# Mutating a nanobody against a HicB-like antitoxin

Target, a HicB-like antitoxin domain-containing protein from Alphaproteobacteria: MKRRYPAIIDREGAVFGIHFPDFPGCVSVGSSVEEAIDNGAEALSGHIALMTADRDPLPAATPLERIERDPEIDIVLATLVEVVVPGPVKRINVTLDESLIEEIDAVAKNRSGFLANAARAALGRHRKEA

Starting nanobody: QVQLQESGGGLVQPGGSLRLSCAASGRISSNYAVSWFRQAPGKEREFVATANFGTGNTFYADSVQGRFTVSRDNAKNTVYLQMNSLKPEDTAVYYCAIYSQPSPFSARRYWGQGTQVTVSS

In silico complex, binder last:
């Protein structure tokens, strides 16, 4: 699954920093904007992998237009950085018609997997109809 | 507040090695990046290497890739830059910096005083 998070690139002389408002402490640096972004994207991927391993929920992305400026930071660029997010699984309880459950079990070895695929398909159809 | 002190610079012949240290006083959060930058006379400060100790990720400038290594010793609150196969073009004042993001919309960079590295035959 792909998500986009805002990143802020700042400058001090020939030094560029990158940080992510939604991920305090996820930072990197470079000697150019491109280098800072490349290093920042790798840092974000590692940060998310550690959060996922710890079963920490990922934050919602802050919209770029809501990024508050710190007047002490010489901001060069605010942009979106795309990252592949591993889908964490959560145990949930659902109530379904008993005959529907039996139909699912008759064709699927993994009840949860069947339901997840069905939900993805339904969400895909919903986005197209909207 | 974090204060940084670099050490370990000096004069070395080409092909030699040095290990720089960056000692921090004060409290360092678990999610931070430590970066090394250098500045030769008449040039702008340039990126050398960074390590994100929360994630284990490291990044190196192309000019030092394979020759320099960043590491840390949490017991001593110290970060190291191991410099091998040194060249005259590595001659510079080396700075360590901590770049931290204490709030969602704010980041700060703290610099040390620098340590001189001279590579000369």

The site spanned target strands carrying Asp10, Val15, Gly17, His19, Val27 and Val29, a neighbouring helix, and loops bearing Gly25, Asp70 and Glu72. Residues were numbered sequentially along each chain, not by an antibody scheme. All structures and binding changes were computed predictions, not measurements. Each design was built on the incumbent, the best so far, and compared with it.

## 1. Thr50Tyr and Asn52Gly

Note on tyrosine in place of Thr50 and glycine in place of Asn52, both in CDR2: predicted binding fell sharply. Thr50 had grazed target Ser28 and Val29, while Asn52 had hydrogen-bonded to the target's Val27 backbone. Glycine lacks the side chain for that bond, and tyrosine may have crowded the strand, but no reliable pose emerged to confirm either cause.

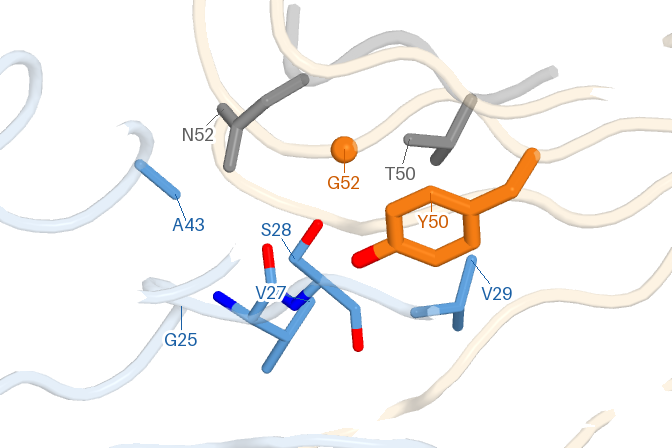
Thr50Tyr and Asn52Gly near target Val27, Ser28 and Val29, with old side chains gray, new ones orange and target residues blue. Here and below, any dashes link polar atoms that lie close in one sampled model; the discussion ignores those that don't recur across predictions.

## 2. Ala33Lys and Arg108Phe

The variant with lysine in place of Ala33 (CDR1) and phenylalanine in place of Arg108 (CDR3) was predicted to bind worse. Its pose was uncertain. Phenylalanine could not replace Arg108's salt bridges to target Asp70 and Glu72, and lysine put a charge where alanine had brushed the target's nonpolar Val27. Either might have hurt.

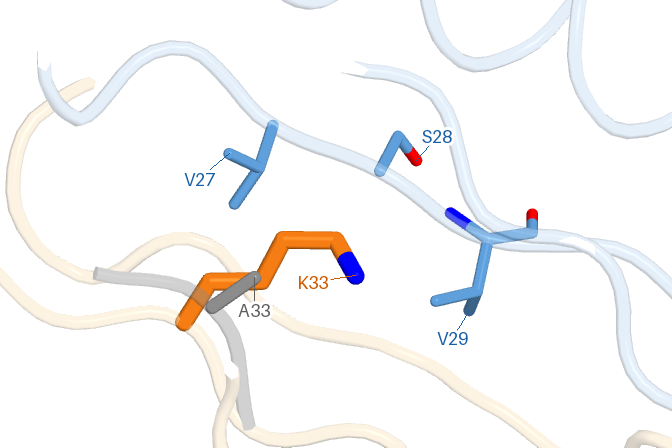
Ala33Lys, laid onto the earlier design's pose, beside target Val27, Ser28 and Val29.

## 3. Tyr32Ile and Ser35Gly

With isoleucine in place of Tyr32 and glycine in place of Ser35, both in CDR1, the modelled complex seemed more loosely bound. The original residues had only skimmed target Gly25 and Val29, respectively, and the variant could not be placed with confidence. Such faint contacts did not explain the loss.

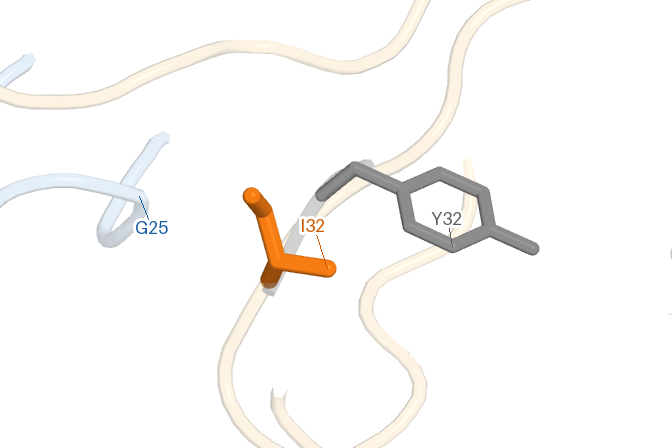
Tyr32Ile near target Gly25.

## 4. Asn31Arg and Arg109Phe

Note on arginine in place of Asn31 (CDR1) and phenylalanine in place of Arg109 (CDR3): predicted binding rose sharply. Arg109 had formed salt bridges with target Asp10 and Glu12 and touched Val15. Phe109 gave up the bridges but lay across target Glu12, Val15, Phe16, Gly17 and Val29, a largely nonpolar patch that plausibly suited a flat ring. Arg31 made less contact with target Gly25 than asparagine had. Both mutations were carried forward, their separate contributions unknown.

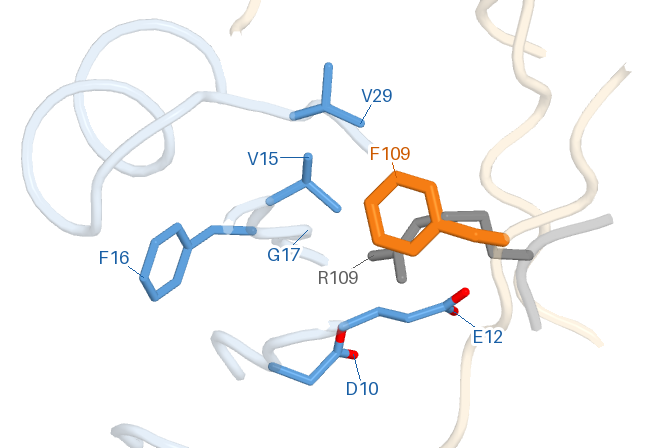
Arg109Phe among target Asp10, Glu12, Val15, Phe16, Gly17 and Val29.

## 5. Tyr99Leu and Phe105Tyr

The variant with leucine in place of Tyr99 and tyrosine in place of Phe105, both in CDR3, was predicted to bind far worse. Tyr99 had hydrogen-bonded to target Asp10 and His19 while packing against Asp10, Gly17, Ile18, Val27 and Val29. Leucine, smaller and nonpolar, reached only Gly17 and Val27. Tyr105 retained phenylalanine's contacts with target Ile8, Pro21, Ile67 and Glu68, so suspicion fell on position 99.

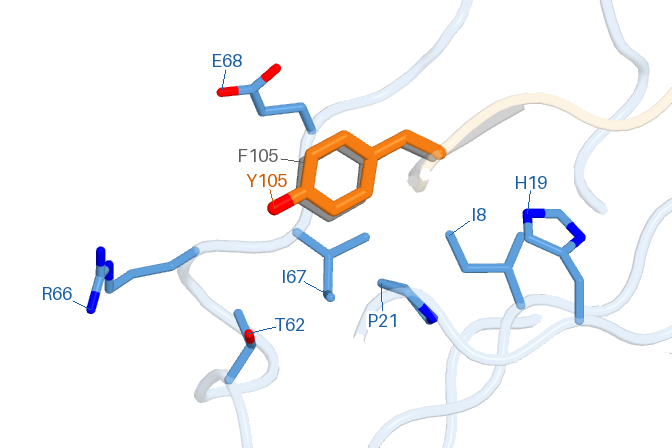
Phe105Tyr with target Ile8, Pro21, Ile67 and Glu68.

## 6. Asn57Gln and Phe105Tyr

With glutamine in place of Asn57 (CDR2) and tyrosine in place of Phe105, the modelled complex seemed more tightly bound. The longer amide at 57 kept the hydrogen bond to the target's Glu42 backbone, and nearby binder Phe59 gained contact with target Ala43. Tyr105 stayed against target Pro21, Ile67 and Glu68 but left Ile8. These small shifts did not clearly explain the gain. The pair entered the incumbent, further implicating Leu99 in the previous design.

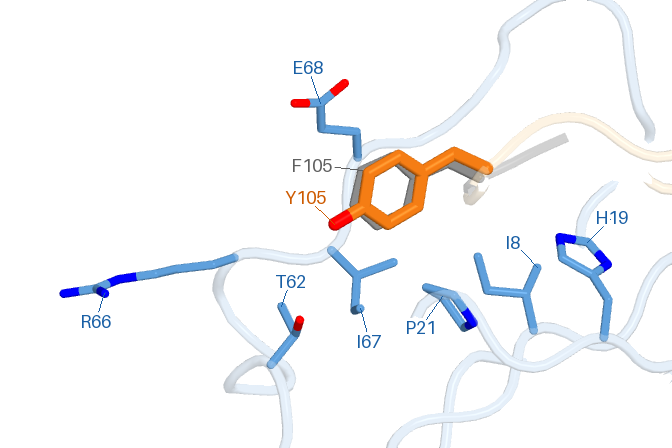
Phe105Tyr beside target Ile8, Pro21, Ile67 and Glu68.

## 7. Tyr99Phe

Note on phenylalanine in place of Tyr99: predicted binding went down. The ring kept tyrosine's packing partners but lost the hydrogen bonds to target Asp10 and His19. Since only the hydroxyl was removed, those bonds probably mattered.

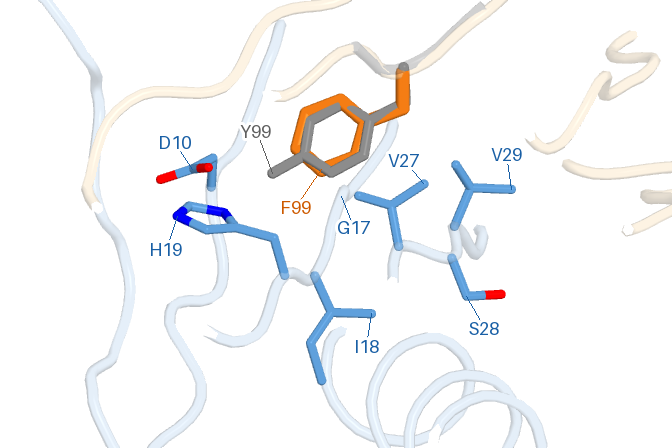
Tyr99Phe with target Asp10, Gly17, Ile18, His19, Val27 and Val29.

## 8. Tyr32Phe

The variant with phenylalanine in place of Tyr32 was predicted to bind about the same. Neither ring made lasting contact with the target, so this hydroxyl apparently had no partner there to lose. The incumbent kept Tyr32.

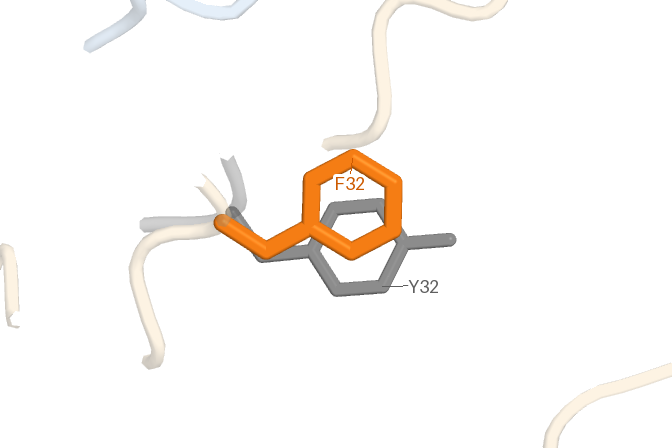
Tyr32Phe, with no target residue close enough to draw.

## 9. Tyr99Trp

With tryptophan in place of Tyr99, the modelled complex seemed far more loosely bound. The larger ring touched only target His19 and Val27, without tyrosine's hydrogen bonds. The pose shifted: binder Arg31 reached target His47 and Leu50, while framework Phe37 and Glu44 lost their contacts. Tryptophan was probably too bulky for the space.

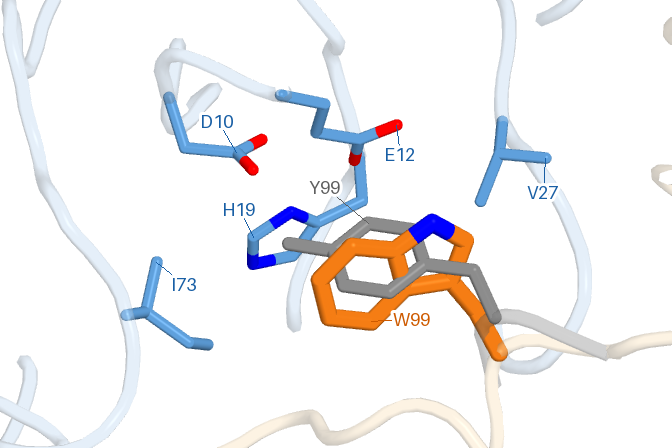
Tyr99Trp, with the old binder laid onto the new pose, near target Asp10, His19 and Val27.

## 10. Tyr99Ile

Note on isoleucine in place of Tyr99: predicted binding dropped steeply. The short, branched side chain touched target Val27 and Val29 but reached none of tyrosine's other partners. Hydrophobicity alone did not appear to be enough.

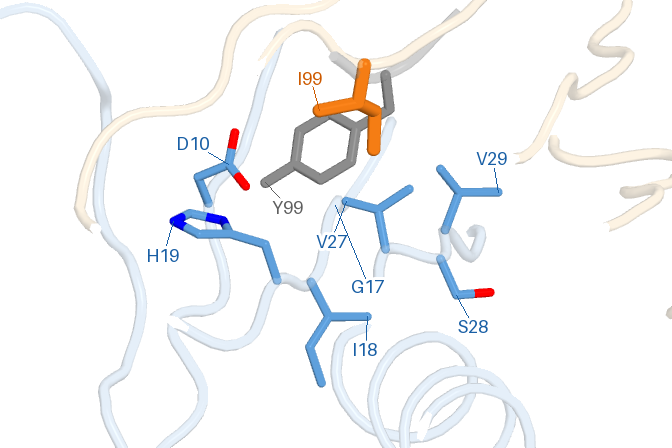
Tyr99Ile with target Asp10, Gly17, His19, Val27 and Val29.

## 11. Phe59Trp and Ala107Pro

The variant with tryptophan in place of Phe59 (CDR2) and proline in place of Ala107 (CDR3) was predicted to bind worse. Trp59 kept target Asn39 and Ala43 but lost Glu42. Pro107 rested on target His19 as alanine had, while binder Tyr105 lost target Ile67. Either a poorer fit against the helix or a stiffened CDR3 could have been responsible.

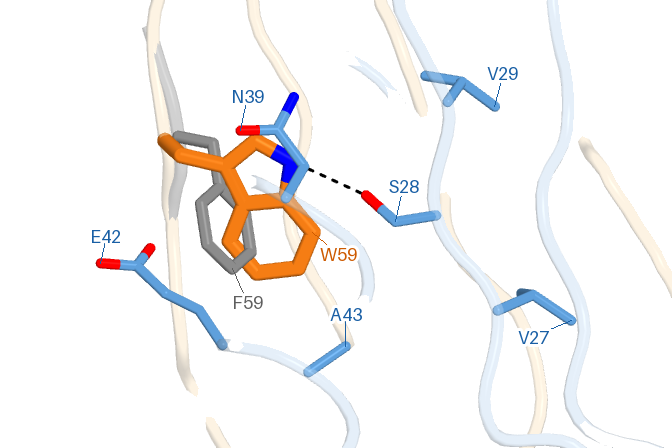
Phe59Trp beside target Asn39, Glu42 and Ala43.

## 12. Gly54Leu

With leucine in place of Gly54 in CDR2, the modelled complex seemed more tightly bound. Glycine had only grazed target Leu50, whereas leucine packed against target Gly25, where the absence of a side chain leaves backbone accessible. Binder Asn52 gained a hydrogen bond to that backbone, Arg31 met target Pro24, and Thr50 met target Val29, although Thr55 left target Leu50. Leucine seemed to seat the loops more snugly, and this design became the incumbent.

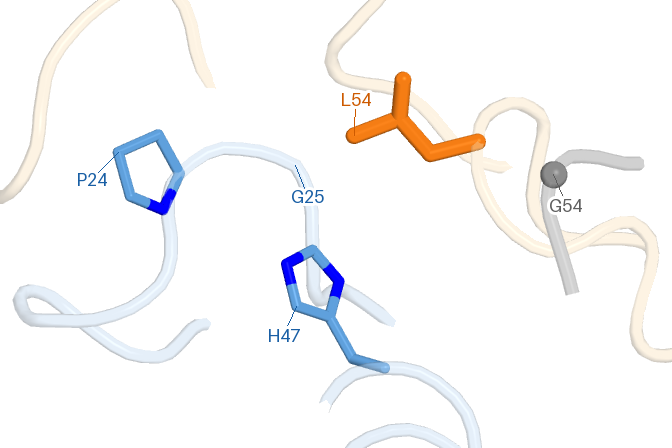
Gly54Leu near target Pro24, Gly25 and His47.

## 13. Arg31Asn and Ser100Leu

Note on asparagine in place of Arg31 and leucine in place of Ser100 (CDR3): predicted binding went down. Arginine had packed against target Pro24 and Gly25; the shorter asparagine merely brushed Gly25. Neither residue at 100 held a target contact. Binder Asn52 also lost its bonds to the target backbone, a plausible cost that could not be assigned to either mutation.

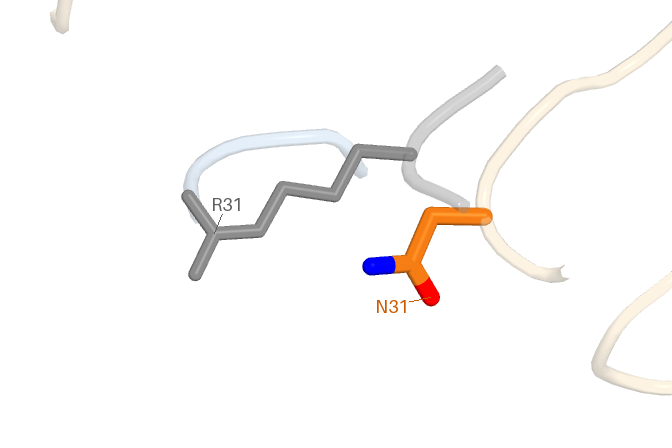
Arg31Asn, with the old binder laid onto the new pose and no target residue close enough to draw.

## 14. Arg31Asn and Tyr99Lys

The variant with asparagine in place of Arg31 and lysine in place of Tyr99 was predicted to bind far worse. Asn31 kept target Gly25 but not Pro24. Lys99 formed a salt bridge with target Asp10 and touched Gly17 and Val27, yet lost His19, Ile18 and Val29. The charge pair apparently could not substitute for tyrosine's broad fit, though Asn31 may have shared the blame.

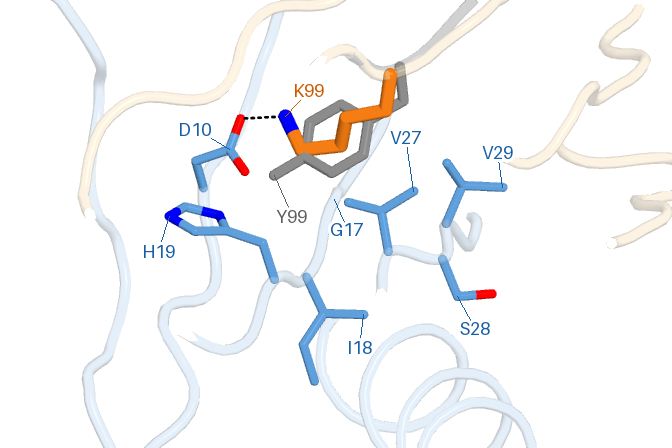
Tyr99Lys with target Asp10, Gly17, Ile18, His19, Val27 and Val29.

## 15. Ala33Ile and Phe109Tyr

With isoleucine in place of Ala33 and tyrosine in place of Phe109, the modelled complex seemed far more loosely bound. Ile33 added packing against target Val27 and Ser28, but Tyr109 lost target Val15, Phe16 and Gly17, keeping Glu12 and Val29. Framework Phe37 and Arg45 also lost contacts. The hydroxyl may have suited the nonpolar patch poorly, or isoleucine may have wedged the surfaces apart.

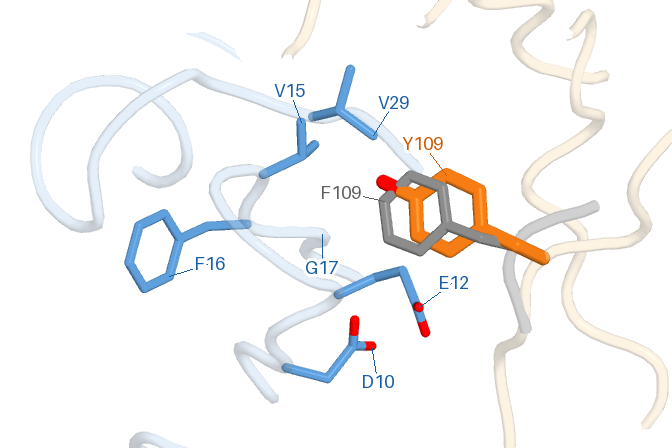
Phe109Tyr with target Glu12, Val15, Phe16, Gly17 and Val29.

## 16. Ala107Phe

Note on phenylalanine in place of Ala107: predicted binding declined. The ring kept target His19 and added Val27, but binder Arg31 lost target Pro24 and Gly25, and Thr50 lost target Val29. Despite new CDR2 contacts with the target helix, the extra bulk seemed to disturb the fit.

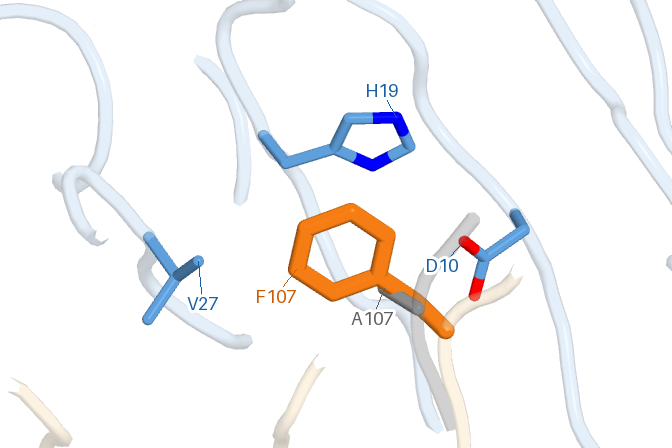
Ala107Phe near target Asp10, His19 and Val27.

## The final design and what the target wants

Design 12 was the best overall, carrying Arg31, Leu54, Gln57, Tyr105 and Phe109. It had a confidently modelled interface and was predicted to bind far better than the starting nanobody.

Final nanobody: QVQLQESGGGLVQPGGSLRLSCAASGRISSRYAVSWFRQAPGKEREFVATANFLTGQTFYADSVQGRFTVSRDNAKNTVYLQMNSLKPEDTAVYYCAIYSQPSPYSARFYWGQGTQVTVSS

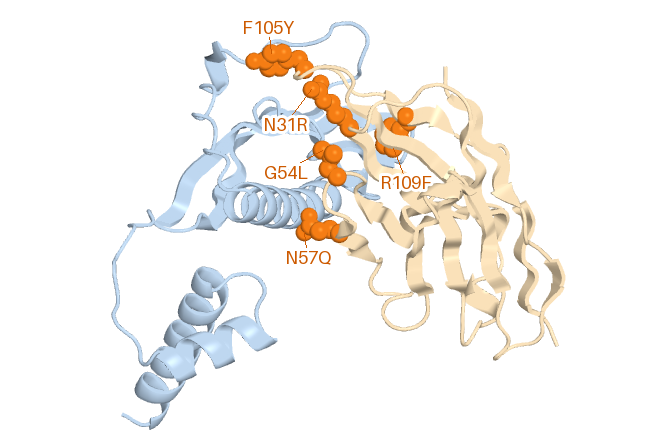
The final complex, with the target pale blue, the binder pale orange and side chains that differ from the start as orange spheres.

The predictions most clearly favored tyrosine at binder position 99, with its ring on the target's strands and hydrogen bonds to Asp10 and His19. They also favored leucine at 54, against target Gly25. Support for phenylalanine at 109 over the target's Val15–Gly17 patch, arginine at 31, glutamine at 57 and tyrosine at 105 came only from paired mutations.

The best-predicted designs also kept binder Asn52 bonded to target backbone, Arg108 paired with target Asp70 and Glu72, Phe59 against the target helix, and the framework aromatics Phe37, Phe47 and Trp111, which together covered target Val15 and Val29. The predictions argued against every tested replacement of Tyr99, against bulk at 107 and, less certainly, against larger residues at 33 or a hydroxyl at 109.